# Side-chain swaps in a minibinder for a MarR family regulator

The binder covered a mostly helical surface, where hydrophobic side chains lay among charged ones, on a MarR family winged helix-turn-helix transcriptional regulator from Actinomycetes. All structures and binding effects described here were computed, and none was measured.

Target sequence: MATQSDAAAGAASSQDPPFLVTLPDSVKESYPFLLRKASQRITERAHEALVPFGLTLRHYGVLNLVGLEEGQIQRVVGARLGIDRTTVVGLADDLEDAGLLERRRGPDRRSFALYLTERGVAQLWQLRRLIDLVQEEFLAPLSEDEREELRGLLLRVL

Starting 64-residue minibinder: MTREERAERAFRRAYRFMERLAARFPDEDVPVGEFEGKLYTMRGGRMSPESREEFRRFFIRRLR

Computed backbone of the complex, before any changes:
Amino acid sequence: MATQSDAAAGAASSQDPPFLVTLPDSVKESYPFLLRKASQRITERAHEALVPFGLTLRHYGVLNLVGLEEGQIQRVVGARLGIDRTTVVGLADDLEDAGLLERRRGPDRRSFALYLTERGVAQLWQLRRLIDLVQEEFLAPLSEDEREELRGLLLRVL
Amino acid sequence: MTREERAERAFRRAYRFMERLAARFPDEDVPVGEFEGKLYTMRGGRMSPESREEFRRFFIRRLR
Repeated sequence: MATQSDAAAGAASSQDPPFLVTLPDSVKESYPFLLRKASQRITERAHEALVPFGLTLRHYGVLNLVGLEEGQIQRVVGARLGIDRTTVVGLADDLEDAGLLERRRGPDRRSFALYLTERGVAQLWQLRRLIDLVQEEFLAPLSEDEREELRGLLLRVL
Repeated sequence: MTREERAERAFRRAYRFMERLAARFPDEDVPVGEFEGKLYTMRGGRMSPESREEFRRFFIRRLR
């Protein structure tokens, strides 16, 4: 029968992620560093979760926003997501090719309005659940109260 | 390393990530991929051997 080895008391009490163990305290205490690394880590995990669906986070962003407000003009969806005009066209192409999204002529003749297909609605529901689970896993070191406090604090500085 | 070996390594990385994620939520059917209109899920970090091999095959094919 194998026994679990004890972690060093300092390491166990600090609960630092492995990548932080090698950094000076002055770097680890820097807010720009902390915010950047947290964003990188959650984004990387979300991206990895989407690979088996053949989608990027940007694809998910388009699907999700269209699912919240169908009929938006493609250019507006791109602008709301901070995505340039050429890139949003490519994302919409990919999603339409995958059968998740369809484009219809907008009220003016020069634009496209975006709608989810039935398959797109069903897949978005699955992807929302998956992304929620990734977030829950990422935030697991925090209690529910701490997560709520963190959200409030971040909103105050944004 | 051969093309086939790279694709297999990529599959194992993705599969292990999804196993770890799904294992943290044992009461959920965690969606872990979709290929040719079929949704693949894990419960408790597990997928049947048949589904795993089918998932592997499609995953590697997509990389080609």

The binder's first helix initially reached from the target's Arg45, Glu48 and Ala49 to its Val134 and Glu137, while the first strand and second helix converged on the target's Pro52. Each variant carried swaps in the binder and was compared with the parent, the best design up to that point.

## Arg62 to Ala

Arg62 to Ala, compared with the parent, was predicted to reduce affinity sharply. From the second helix, arginine had hydrogen-bonded to the backbone of the target's Pro52 and rested against its Gly54. Alanine has neither the reach nor the donor groups for this, which may explain why the variant could not be placed reliably.

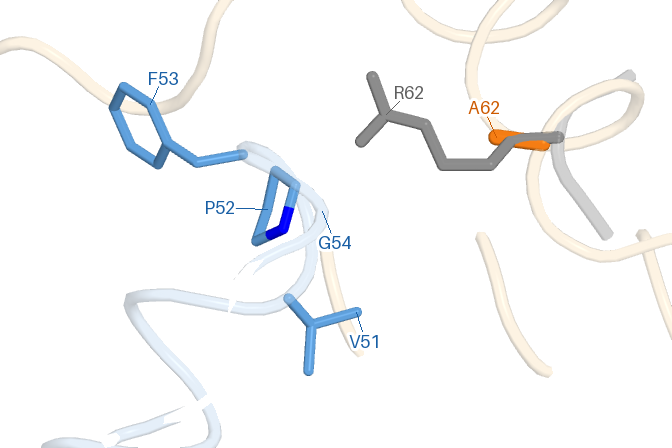
Arg62 to Ala, laid onto the parent's pose near target Val51 to Gly54, with the old side chain gray, the new one orange and target residues blue. Each close-up shows one of several predicted models, with close polar atoms joined by dashes; the text counts only contacts that most of the models share.

## Phe55 to Lys

With Phe55 to Lys, the modelled complex seemed more loosely bound. The second-helix phenylalanine had lain against the target's Pro52, whereas lysine found no lasting partner. The binder's Glu34 and Phe35 also lost hold of that proline, suggesting that an aromatic ring here steadied the whole cluster.

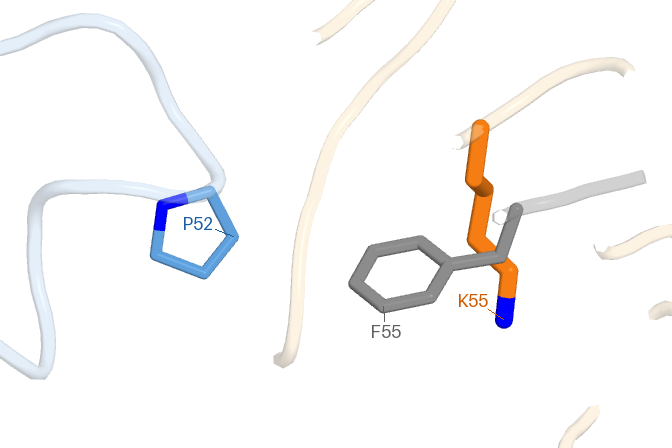
Phe55 to Lys beside target Pro52.

## Glu34 to Gln and Arg62 to Ser

The pairing of Glu34 to Gln with Arg62 to Ser underperformed the parent in prediction. On the first strand, glutamine kept the backbone hydrogen bond to the target's Pro52 but, being neutral, gave up a salt bridge to its Arg119. The short serine made no persistent contact, so either loss could have mattered.

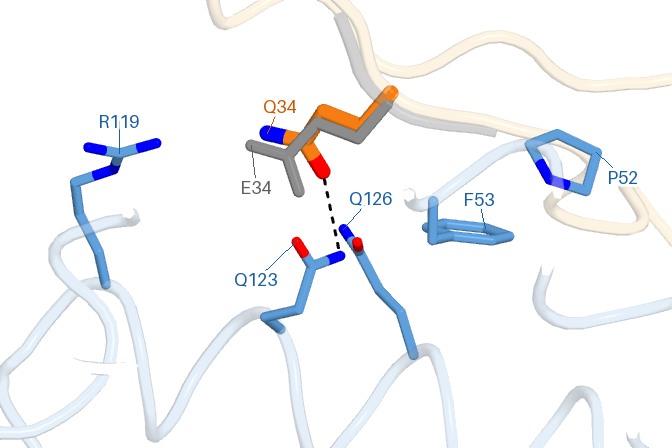
Glu34 to Gln among target Pro52, Phe53, Arg119, Gln123 and Gln126.

## Ala7 to Asp and Phe55 to Tyr

Ala7 to Asp and Phe55 to Tyr were together predicted to enhance affinity. Position 7, in the first helix, had no stable target contact before or after. Tyrosine preserved the ring against the target's Pro52, and the binder's Met18 newly met the target's Leu130. These contacts did not reveal which swap helped, and both passed into the new parent.

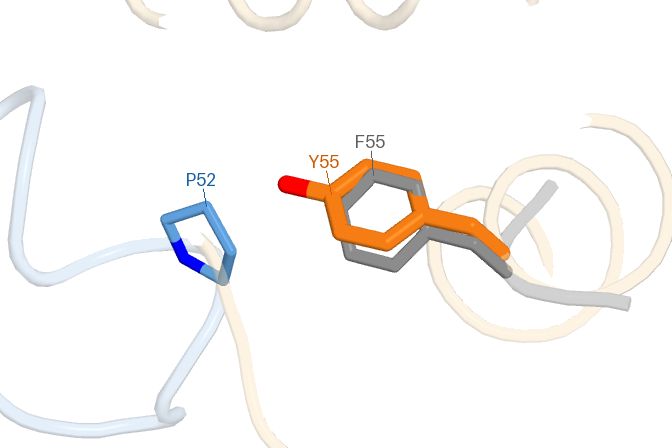
Phe55 to Tyr beside target Pro52.

## Phe17 to Trp and Phe35 to Tyr

With Phe17 to Trp and Phe35 to Tyr, the computed complex appeared less tightly bound. The first-helix tryptophan kept the target's Arg45 and Ala49, left Glu48, reached Val134 and hydrogen-bonded to Glu137. Tyr35, on the first strand, stayed against the target's Pro52. However, the binder's Met18 and Phe59 lost the target's Leu130 and Val51, respectively, so the added bulk may have unsettled neighboring residues.

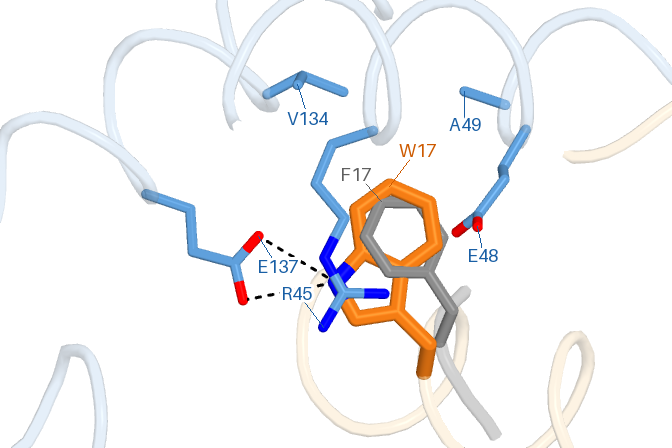
Phe17 to Trp among target Arg45, Glu48, Ala49, Val134 and Glu137.

## Phe17 to Leu and Leu39 to Tyr

The variant combining Phe17 to Leu with Leu39 to Tyr outperformed the parent in predicted binding. The binder shifted, and Leu17 lay against the target's Leu133 and Glu137 instead of Arg45, Glu48 and Ala49. On the second strand, position 39 left the target's Gln126 and only grazed Arg119. The binder's Ala10 came up to the target's Glu48, while Leu21 and Arg24 lost their contacts with its Glu137. The smaller leucine may have let the first helix settle differently. Both swaps were kept.

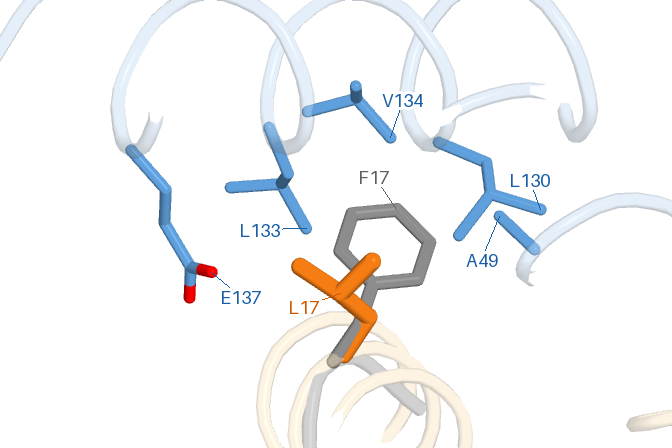
Phe17 to Leu, with the old binder laid onto the new pose, near target Ala49, Leu130, Leu133, Val134 and Glu137.

## Leu17 to Phe and Tyr55 to Phe

Two reversions, Leu17 to Phe and Tyr55 to Phe, were expected to lower affinity relative to the parent. Phe17 returned to the target's Arg45, Glu48 and Ala49, and the first helix resumed its earlier contacts, while either ring at position 55 met the target's Pro52. Because Tyr39 was still present, position 17 was the likelier cause of the shift, although the weaker prediction belonged to the pair.

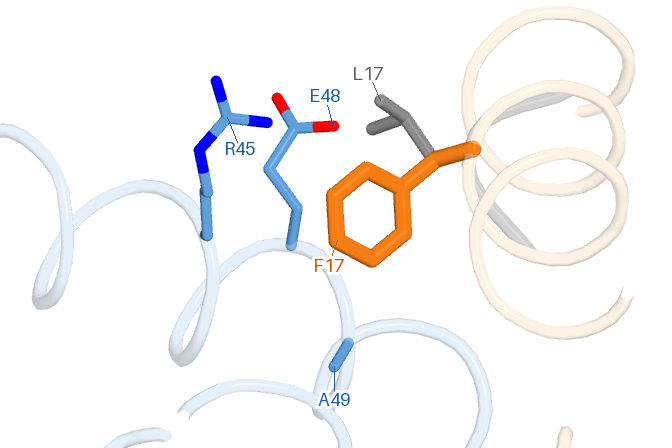
Leu17 to Phe, with the old binder laid onto the new pose, near target Arg45, Glu48 and Ala49.

## Arg16 to Gln and Arg62 to His

With Arg16 to Gln and Arg62 to His, the modelled association seemed looser. Position 16, in the first helix, lost only a marginal contact with the target's Glu137. Arg62 had been hydrogen-bonding to the backbone of both Val51 and Pro52 on the target, whereas histidine merely brushed Val51, probably the costlier change.

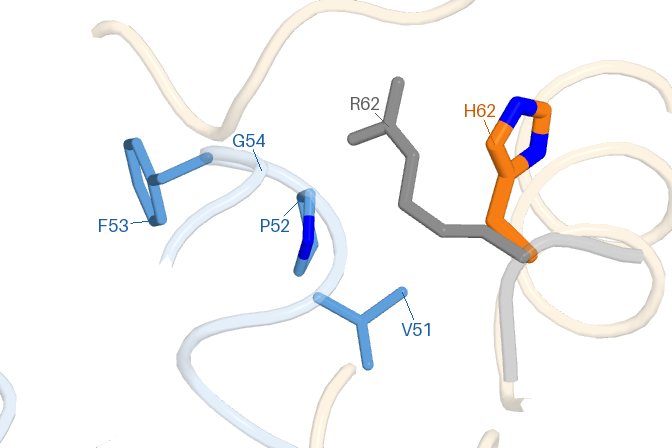
Arg62 to His beside target Val51 to Gly54.

## Ala10 to Ile and Arg24 to Trp

The first-helix pair Ala10 to Ile and Arg24 to Trp fell far below the parent in prediction. Ile10 did not keep alanine's contact with the target's Glu48. Trp24 removed a positive charge near the target's Arg129 and lay against its Glu137 and Ala140, but neither change evidently made up for whatever the pair disturbed.

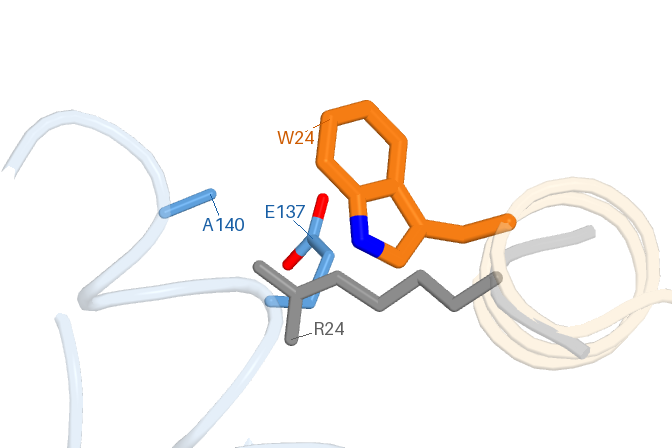
Arg24 to Trp, with the old binder laid onto the new pose, near target Glu137 and Ala140.

## Ala14 to Tyr and Leu63 to Glu

Ala14 to Tyr with Leu63 to Glu was predicted to weaken binding greatly. In the parent, the first-helix alanine had just reached the target's Glu48 and Ala49, and the second-helix leucine its Val51. No dependable arrangement emerged for the variant. Tyrosine may have been too large for the gap, or glutamate ill suited to a hydrophobic neighbor.

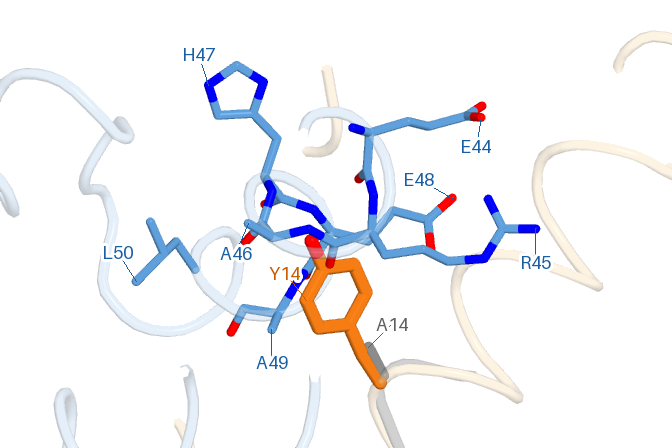
Ala14 to Tyr, laid onto the parent's pose, beside target Glu44 to Leu50.

## Val32 to Arg and Phe35 to His

With Val32 to Arg and Phe35 to His, the computed complex seemed far more loosely bound. On the first strand, valine had skimmed the target's Pro52 and Phe53, and phenylalanine had pressed against Pro52. The variant's placement was uncertain, plausibly because both swaps brought polarity to a hydrophobic patch.

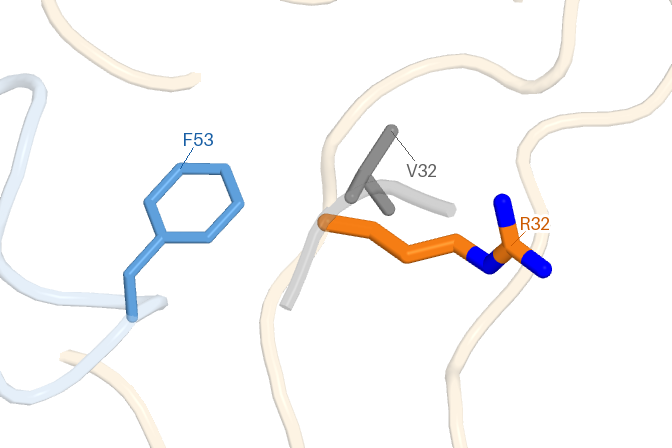
Val32 to Arg near target Phe53.

## Arg16 to Lys and Arg62 to Trp

The combination of Arg16 to Lys and Arg62 to Trp trailed the parent in predicted binding. Lysine preserved the charge and the faint contact with the target's Glu137. Tryptophan only grazed the target's Val51 and formed neither backbone hydrogen bond, suggesting that bulk could not replace arginine's donor groups.

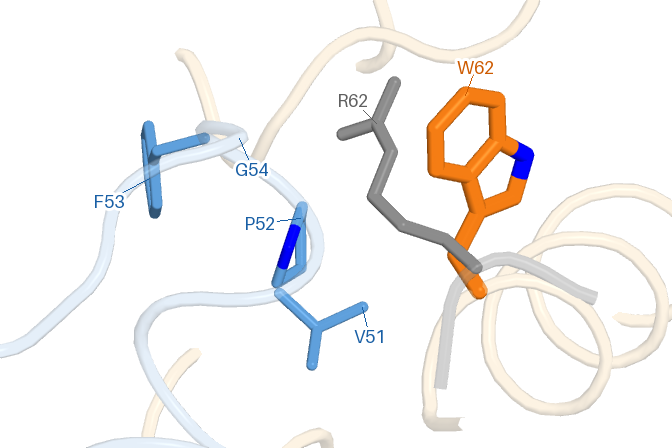
Arg62 to Trp beside target Val51 to Gly54.

## Ala10 to Ile

Ala10 to Ile alone, compared with the parent, was predicted to increase affinity. Like alanine, isoleucine met the target's Glu48, presumably covering more of its aliphatic stem. The binder's Leu21 gained the target's Arg129 and Leu130, and Phe25 also reached Arg129, although contacts with the target's Phe53 and Gly54 lapsed. This variant became the parent, and it implicated Trp24, alone or in combination, in the earlier pair's decline.

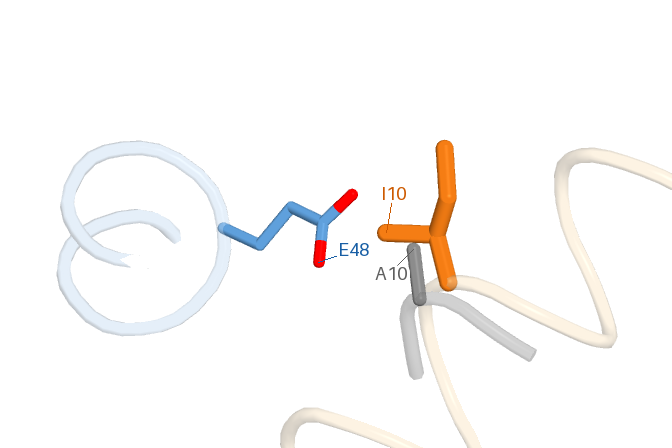
Ala10 to Ile beside target Glu48.

## Ile10 to Gln and Glu34 to Thr

With Ile10 to Gln and Glu34 to Thr, the modelled complex appeared less firmly held. Glutamine added a hydrogen bond to the target's Glu48, and threonine retained the backbone bond to its Pro52. Elsewhere, the binder's Glu28 lost its salt bridge to the target's Arg129, and Leu63 left the target's Val51. The local contacts alone did not explain the decline.

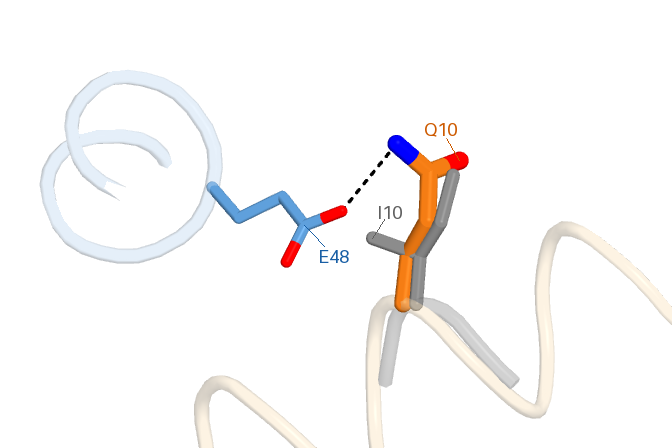
Ile10 to Gln beside target Glu48.

## Glu28 to Asp and Arg62 to Phe

Glu28 to Asp paired with Arg62 to Phe stood far behind the parent in prediction, with no trustworthy placement. The shorter aspartate may have failed to reach from its loop to the target's Arg129, and phenylalanine cannot supply arginine's hydrogen bonds to the backbone of the target's Val51 and Pro52.

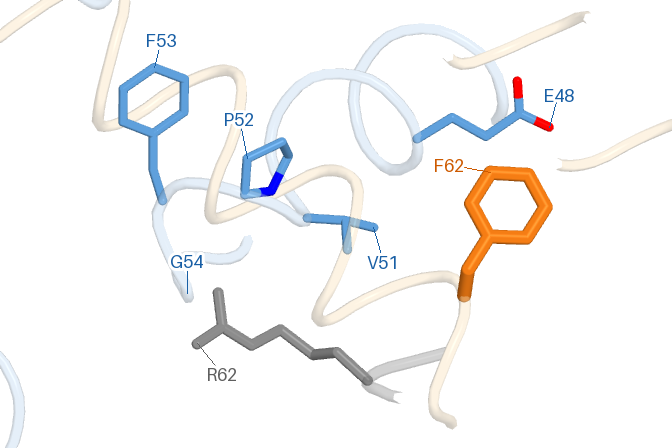
Arg62 to Phe, laid onto the parent's pose, near target Glu48 and Val51 to Gly54.

## Arg13 to Leu and Phe35 to Tyr

Arg13 to Leu with Phe35 to Tyr was expected to reduce affinity severely. The first-helix arginine had formed a salt bridge with the target's Glu48, despite lying against the like-charged Arg45. Leucine lost that bridge and scarcely reached Arg45, while Tyr35 kept only a slight contact with the target's Pro52. Either loss may have contributed.

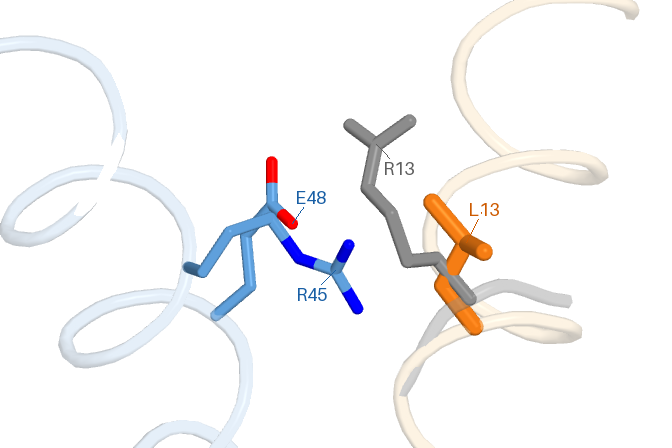
Arg13 to Leu near target Arg45 and Glu48.

## The resulting design and what the predictions favored

The best design carried Ala7 to Asp, Ala10 to Ile, Phe17 to Leu, Leu39 to Tyr and Phe55 to Tyr. It was predicted to bind far better than the starting design, with a confidently modelled interface.

Final sequence: MTREERDERIFRRAYRLMERLAARFPDEDVPVGEFEGKYYTMRGGRMSPESREEYRRFFIRRLR

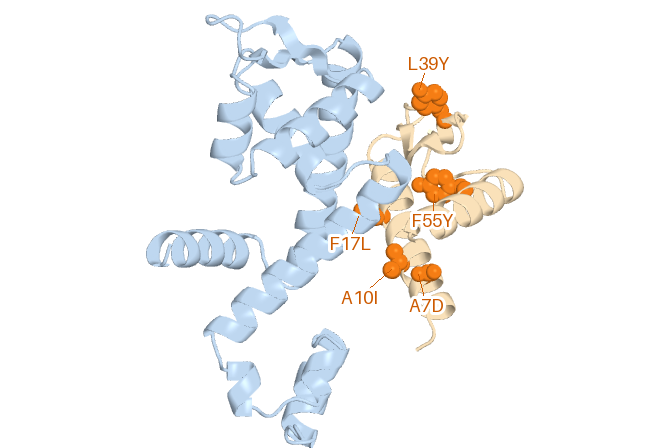
The whole final complex, with the target pale blue, the binder pale orange and side chains that differ from the start as orange spheres.

Around the target's Val51 and Pro52, the predictions favored aromatic and hydrophobic cover from the binder's Phe35, Tyr55, Phe59 and Leu63, with hydrogen bonds to the target backbone from Arg62 and the main chain of Glu34. Every variant replacing Arg62 or Phe35 fared worse, although only Arg62 to Ala was tested alone.

Along the first helix, they favored aliphatic side chains: the binder's Ile10 against the target's Glu48, and Leu17, Met18 and Leu21 around its Leu130 and Leu133. Complementary charges flanked these, pairing the binder's Arg13, Arg20, Arg24 and Glu28 with the target's Glu48, Glu137, Glu136 and Arg129, respectively.

The predictions argued against lysine at binder position 55 and, less certainly because the swaps came in pairs, against large rings at 14, 17 and 24, new charges at 32 and 63, and removing or shortening the charged side chains at 13 and 28.